# Mutations in a minibinder against immunity protein Imm1

A cysteine at the start of a glycine-rich strand marks the site on the target, immunity protein Imm1 from Gammaproteobacteria. The starting design, a 75-residue minibinder, pairs its third strand with this one. All structures and binding outcomes here are computed, not measured.

Target: MKRSLSWTVGFGRTCEGGTQRDPSWNDVVAHLEESCRNLGSVTLDIEELAGFELLTLQVVAETGKYALTLGVDDGDDYDVKVFCGDKNRGGIMHIQGDAVAGSAICSNFEIVVEIFKQLFDSGGVSSALMN

Starting design: VADERRSIRIQYRRGDSIYRLMAPLGDDPMTLLVRDEDGRALFQVEAEGTRSTLTALTDSPELRASAEIVIARRR

Each round mutates the template, the best design so far. Residues belong to the binder unless assigned to the target.

Round 1. Arg5Leu + Leu33Arg + Ser60Asp alters a salt bridge to target Asp98, a leucine against target Glu16 and a loop serine with no stable contact. The prediction is level with the template, which stays. Leu5 only grazes target Thr69, while Arg33 keeps the backbone hydrogen bonds to target Cys15 and Gly17. That pairing probably depends little on the side chain.

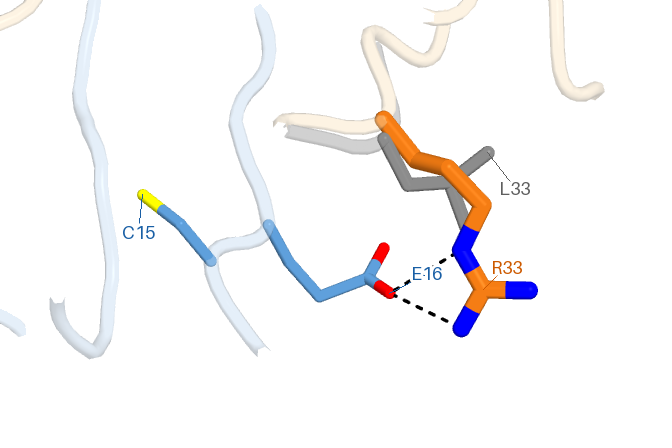
Leu33Arg is shown with the old side chain gray, the new one orange, and target Cys15 and Glu16 blue. These views use one predicted model apiece and draw its polar contacts as dashes; some don't hold up in repeat predictions, and the text doesn't count them.

Round 2. Ala2Ser + Ile8Leu + Leu33Glu changes two residues without stable contacts and the leucine beside target Glu16. The variant comes out ahead in the prediction and becomes the template. Ser2 brushes target Ala99, and Glu33 keeps the strand pairing despite the like charge of target Glu16. Elsewhere, Arg5, Tyr12 and Met30 gain contacts with target Gln58, Thr19 and Cys15, respectively. These may explain the gain, but no single mutation can be credited.

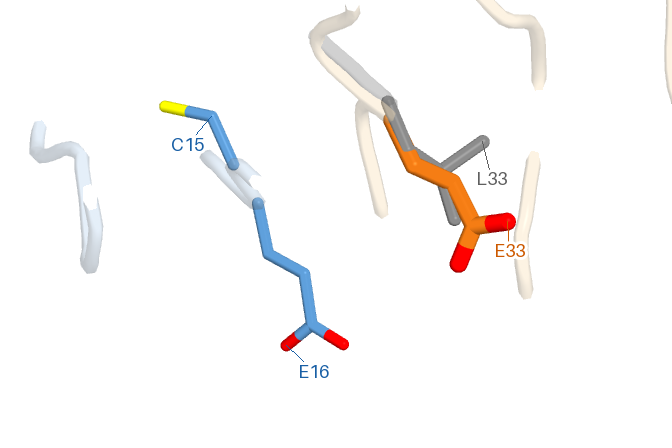
Leu33Glu is shown beside target Cys15 and Glu16.

Round 3. Glu48Arg reverses a charge on strand 4 that has no lasting target contact. Predicted binding is essentially unchanged, and the template is kept. Arg48 finds no partner either, which probably explains the tolerance.

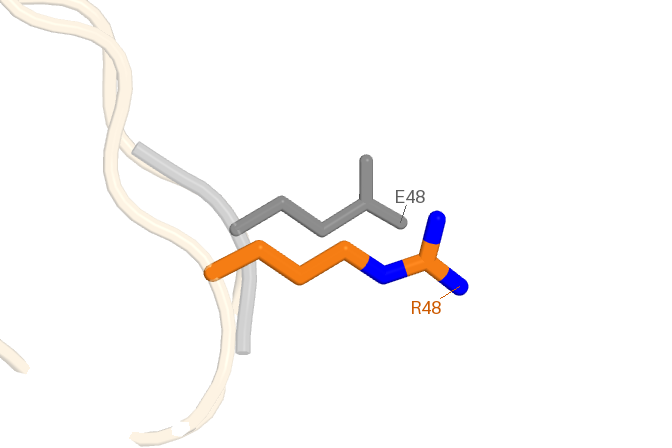
Glu48Arg is shown with no target residue near enough to draw.

Round 4. Arg20Ser + Gly26Gln + Glu37Asn replaces an arginine in light contact around target Asp45, a loop glycine grazing target Phe11, Gln96 and Gly97, and a glutamate against target Gln20. The variant falls far behind in the prediction. No reliable pose emerges, so the cause is uncertain, although loss of the arginine or crowding at position 26 could contribute.

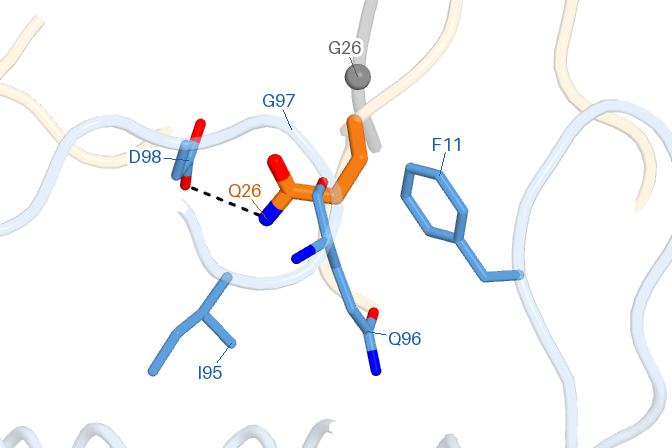
Gly26Gln is shown with target Phe11, Ile95, Gln96, Gly97 and Asp98.

Round 5. Arg5Pro replaces a strand 1 arginine that hydrogen-bonds to target Gln58 and rests on target Asp98. It comes out behind in the prediction. Pro5 still touches target Asp98 but loses the hydrogen bond. Since leucine is tolerated here in round 1, albeit with other mutations, the cost may lie in proline's constrained backbone, which suits strands poorly.

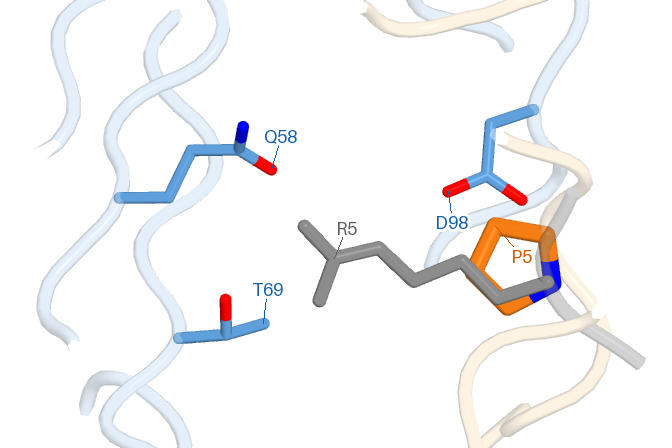
Arg5Pro is shown with target Gln58, Thr69 and Asp98.

Round 6. Phe43Leu shrinks a hydrophobic strand 4 residue that makes no stable target contact. The prediction puts it far ahead, and it becomes the template. Leu43 also stays off the target, but Arg9 gains a salt bridge to target Asp73 and a hydrogen bond to the backbone of target Gly75, while Tyr12 and Met30 lose some packing. The effect is presumably indirect, with altered packing within the binder letting Arg9 reach this acidic patch.

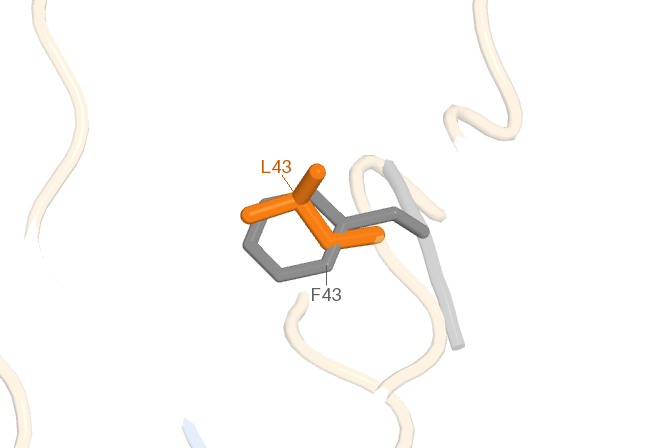
Phe43Leu is shown with no target residue within drawing range.

Round 7. Leu21Met + Arg35Gln + Glu68Asp changes a leucine lying on target Ser6 and Gly17 through Thr19, a salt bridge to target Glu16 and a faint contact with target Gly75. This variant trails the template in the prediction. Met21 loses target Gly18, Gln35 offers target Glu16 a neutral hydrogen bond, and Asp68 has no stable contact. Poorer packing and the missing charge pair are both plausible causes.

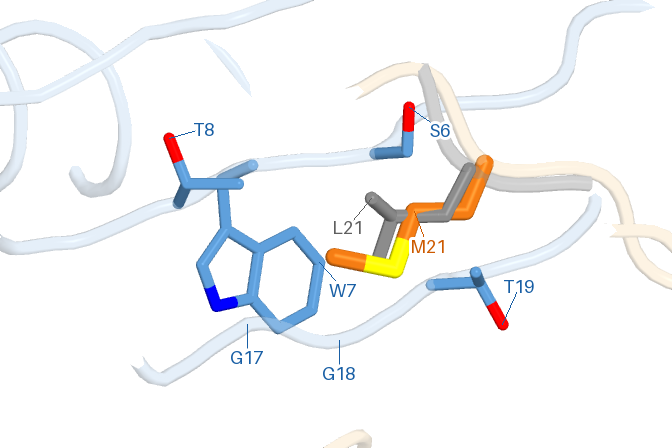
Leu21Met is shown with target Ser6 through Thr8 and Gly17 through Thr19.

Round 8. Arg9Tyr + Ile71Asn + Arg74Trp replaces the arginines paired with target Asp73 and Asp98, and a strand 6 isoleucine whose backbone bonds to target Asp77 and Tyr78. The design comes out far behind in the prediction. The pose shifts, Tyr9 and Asn71 disengage, and Trp74 settles on target Thr56, Thr69 and Tyr78. Aromatic packing apparently does not make up for the lost salt bridges and backbone bonds.

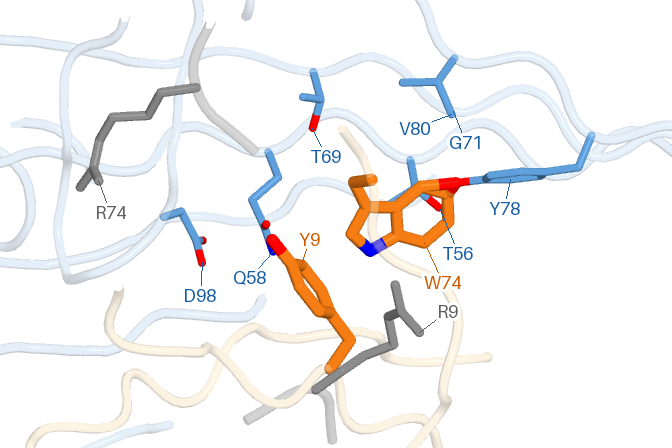
Arg9Tyr + Arg74Trp is shown with the old binder laid onto the new pose, near target residues including Thr56, Thr69, Tyr78 and Asp98.

Round 9. Arg20Thr + Leu21Ile + Met22Val alters strand 2. In this template, Arg20 forms salt bridges with target Asp45 and Asp73, Leu21 covers the target's glycine-rich strand, and Met22 contacts target Thr43 and Gln58. The prediction places the variant far behind, without a dependable pose. The lost charge may be responsible, or three beta-branched side chains may fit poorly here.

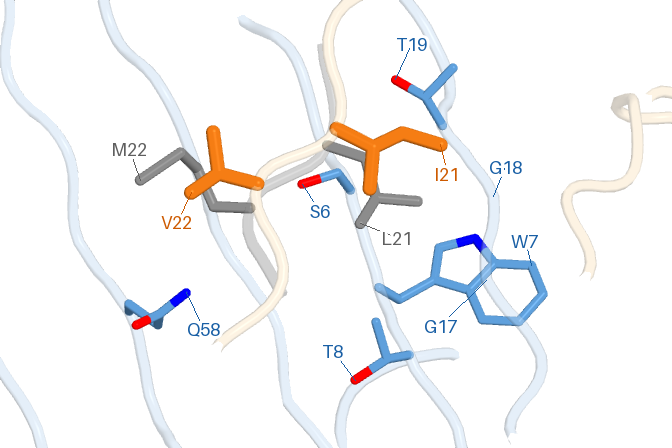
Leu21Ile + Met22Val is shown with target Ser6 through Thr8, Gly17 through Thr19, and Gln58.

Round 10. Val34His enlarges a strand 3 residue that just reaches target Gly17. It lands far behind in the prediction. His34 presses on target Gly18 and Thr19, but Arg9 loses its bonds to target Asp73 and Gly75, and Arg5 its bond to target Thr69. The ring probably gains local contact by nudging the binder away from more valuable ones.

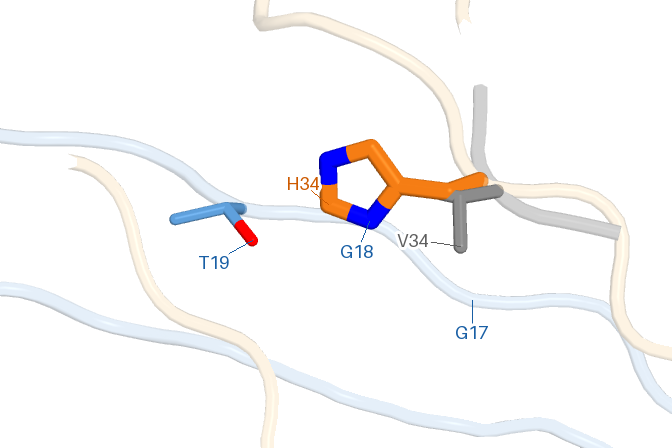
Val34His is shown with target Gly17, Gly18 and Thr19.

Round 11. Pro24Asn replaces a strand 2 proline seated on target Ser41 and Val60. The variant comes out far behind in the prediction and cannot be placed reliably. A compact, rigid, nonpolar ring likely suits this spot better than a polar amide, and it may also shape the strand.

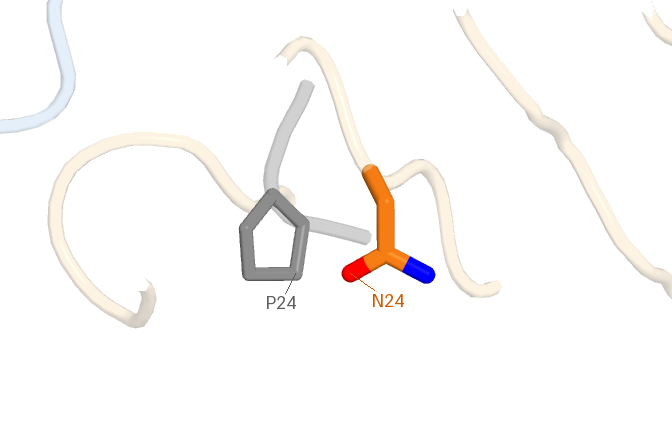
Pro24Asn is shown with the old binder laid onto the new pose and no target residue close enough to draw.

Round 12. Tyr19Asn + Arg20Gln + Val70Tyr changes a tyrosine against target Thr19 and Arg21, the arginine bridging two target aspartates, and a valine on target Tyr78. In the prediction, the result is far behind the template. The pose moves, none of the new residues holds a contact, and Arg9 loses target Asp73 and Gly75. Lost charge and altered packing may both contribute.

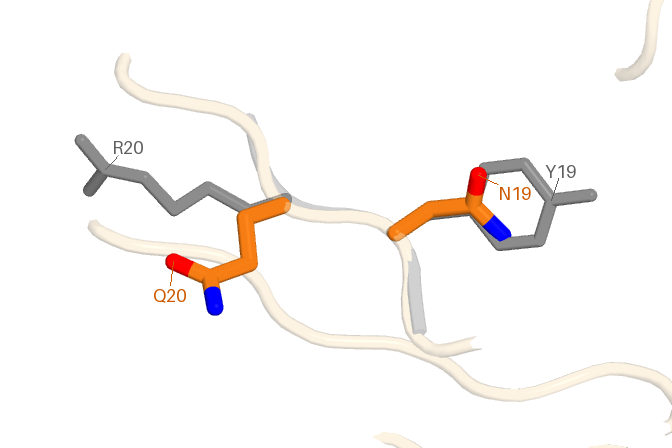
Tyr19Asn + Arg20Gln is shown with the old binder overlaid on the new pose and no target residue in drawing range.

Round 13. Val1Met + Arg9Ile + Tyr19Ser replaces a valine on target Ile92, the arginine bonded to target Asp73, Gly75 and Asp76, and the tyrosine on target Thr19 and Arg21. The combination finishes far behind in the prediction. Met1 and Ile9 make no stable contact, and Ser19 retains only target Thr19. Isoleucine cannot supply arginine's polar bonds, a likely cost that this round does not isolate.

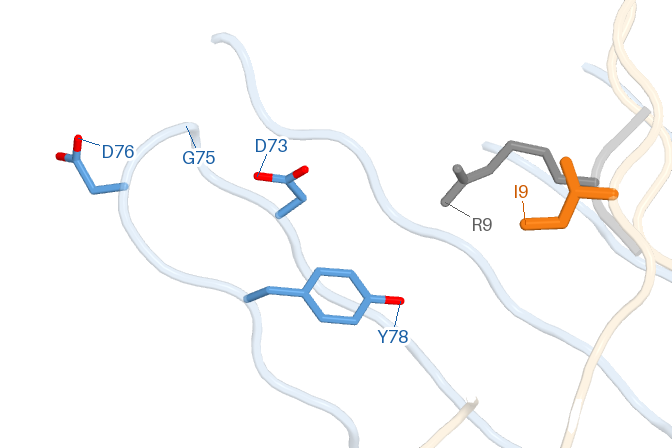
Arg9Ile is shown with target Asp73, Gly75, Asp76 and Tyr78.

Round 14. Ala23Thr + Arg73Lys + Arg74Tyr changes an alanine skimming target Thr8 and two strand 6 arginines paired with target Asp79 and Asp98. Arg73 also makes backbone bonds to target Tyr78 and Val80. The variant drops far behind in the prediction, and its pose is uncertain. Extra bulk at position 23 or weaker charge pairing could be responsible.

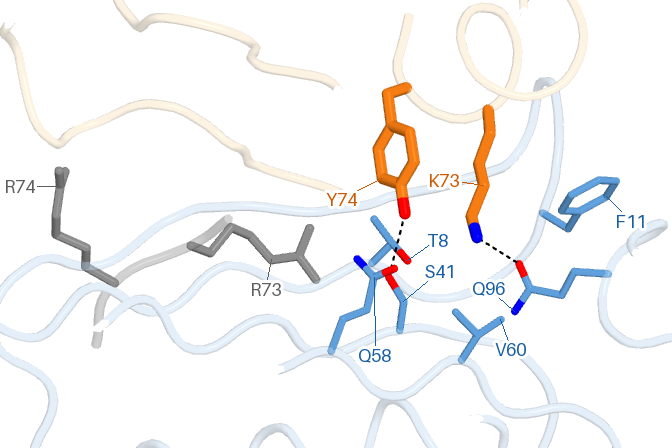
Arg73Lys + Arg74Tyr is shown with the old binder laid onto the new pose, near target Thr8, Phe11, Ser41, Gln58, Val60 and Gln96.

Round 15. Arg20Leu changes only the arginine that bridges target Asp45 and Asp73, lies against target Leu54 and hydrogen-bonds to target Thr56. It comes out far behind in the prediction. Leu20 makes only glancing contacts, and Arg9 also loses target Asp73 and Gly75. This suggests that the acidic patch needs a long, positive side chain at position 20, consistent with the serine, threonine and glutamine variants.

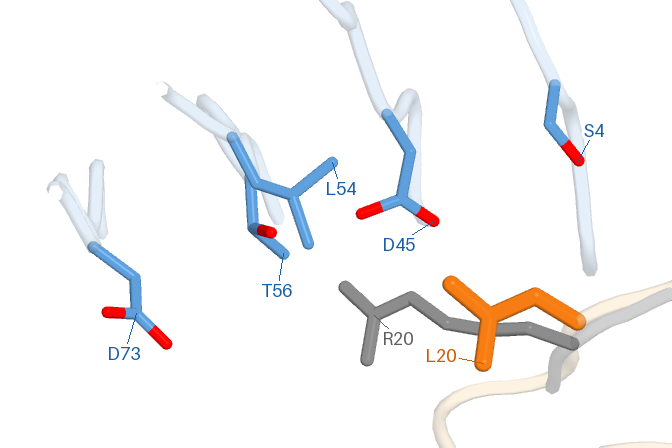
Arg20Leu is shown with target Ser4, Asp45, Leu54, Thr56 and Asp73.

Round 16. Ser2Ile + Thr31Tyr + Glu33Leu alters a serine brushing target Ala99 and two strand 3 residues whose backbones pair with target Gly12, Cys15 and Gly17. The prediction is about even, so the template stays. Ile2 has no stable contact, Tyr31 rests on target Arg13 as threonine does, and Leu33 lies against target Glu16. The backbone bonds persist, which probably explains the tolerance.

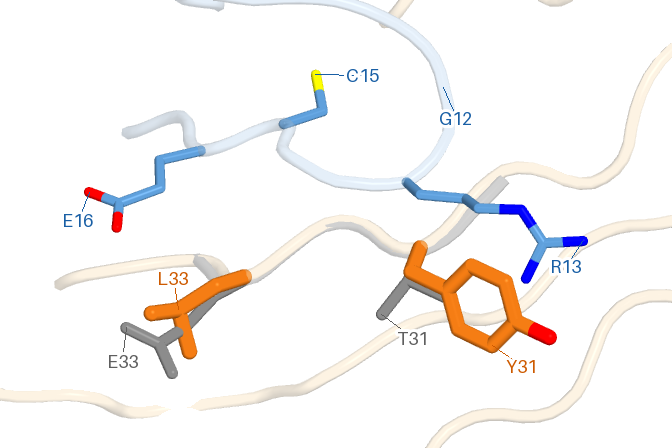
Thr31Tyr + Glu33Leu is shown with target Gly12, Arg13, Cys15 and Glu16.

The best design is the round 6 template, which carries Ala2Ser + Ile8Leu + Leu33Glu + Phe43Leu. It comes out far ahead of the start in the prediction, with a confidently modelled interface.

Final design: VSDERRSLRIQYRRGDSIYRLMAPLGDDPMTLEVRDEDGRALLQVEAEGTRSTLTALTDSPELRASAEIVIARRR

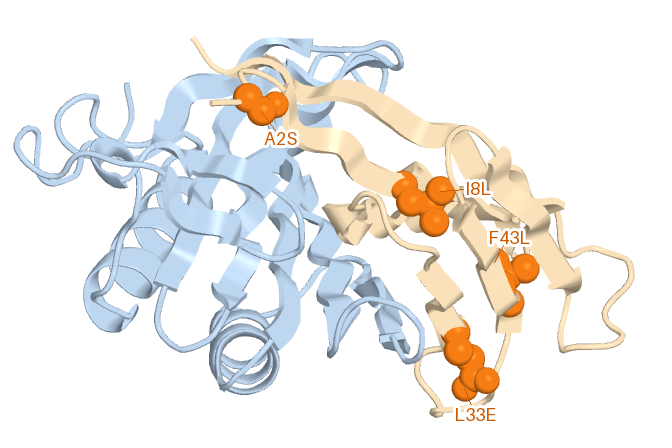
The final complex is shown with the target pale blue, the binder pale orange and the side chains that differ from the start as orange spheres.

The predictions favor a binder that pairs backbones with two target strands and meets the target's acidic residues with arginines. Strand 3 runs along target Cys15 and Gly17, and strand 6 along target Tyr78 and Val80. Arg20, facing target Asp45 and Asp73, is the best-supported charge. Arg9, Arg35, Arg73 and Arg74 also form salt bridges, although they are mutated only in combination. Packing favors proline at 24 and, less certainly, an aromatic ring at 19 and leucine and methionine at 21 and 22. Away from the interface, leucine is preferred to phenylalanine at 43, while the backbone-paired positions 31 and 33 accept different side chains. The predictions disfavor proline at 5, a bulky histidine at 34, a polar amide at 24 and uncharged replacements for the arginines facing target Asp73.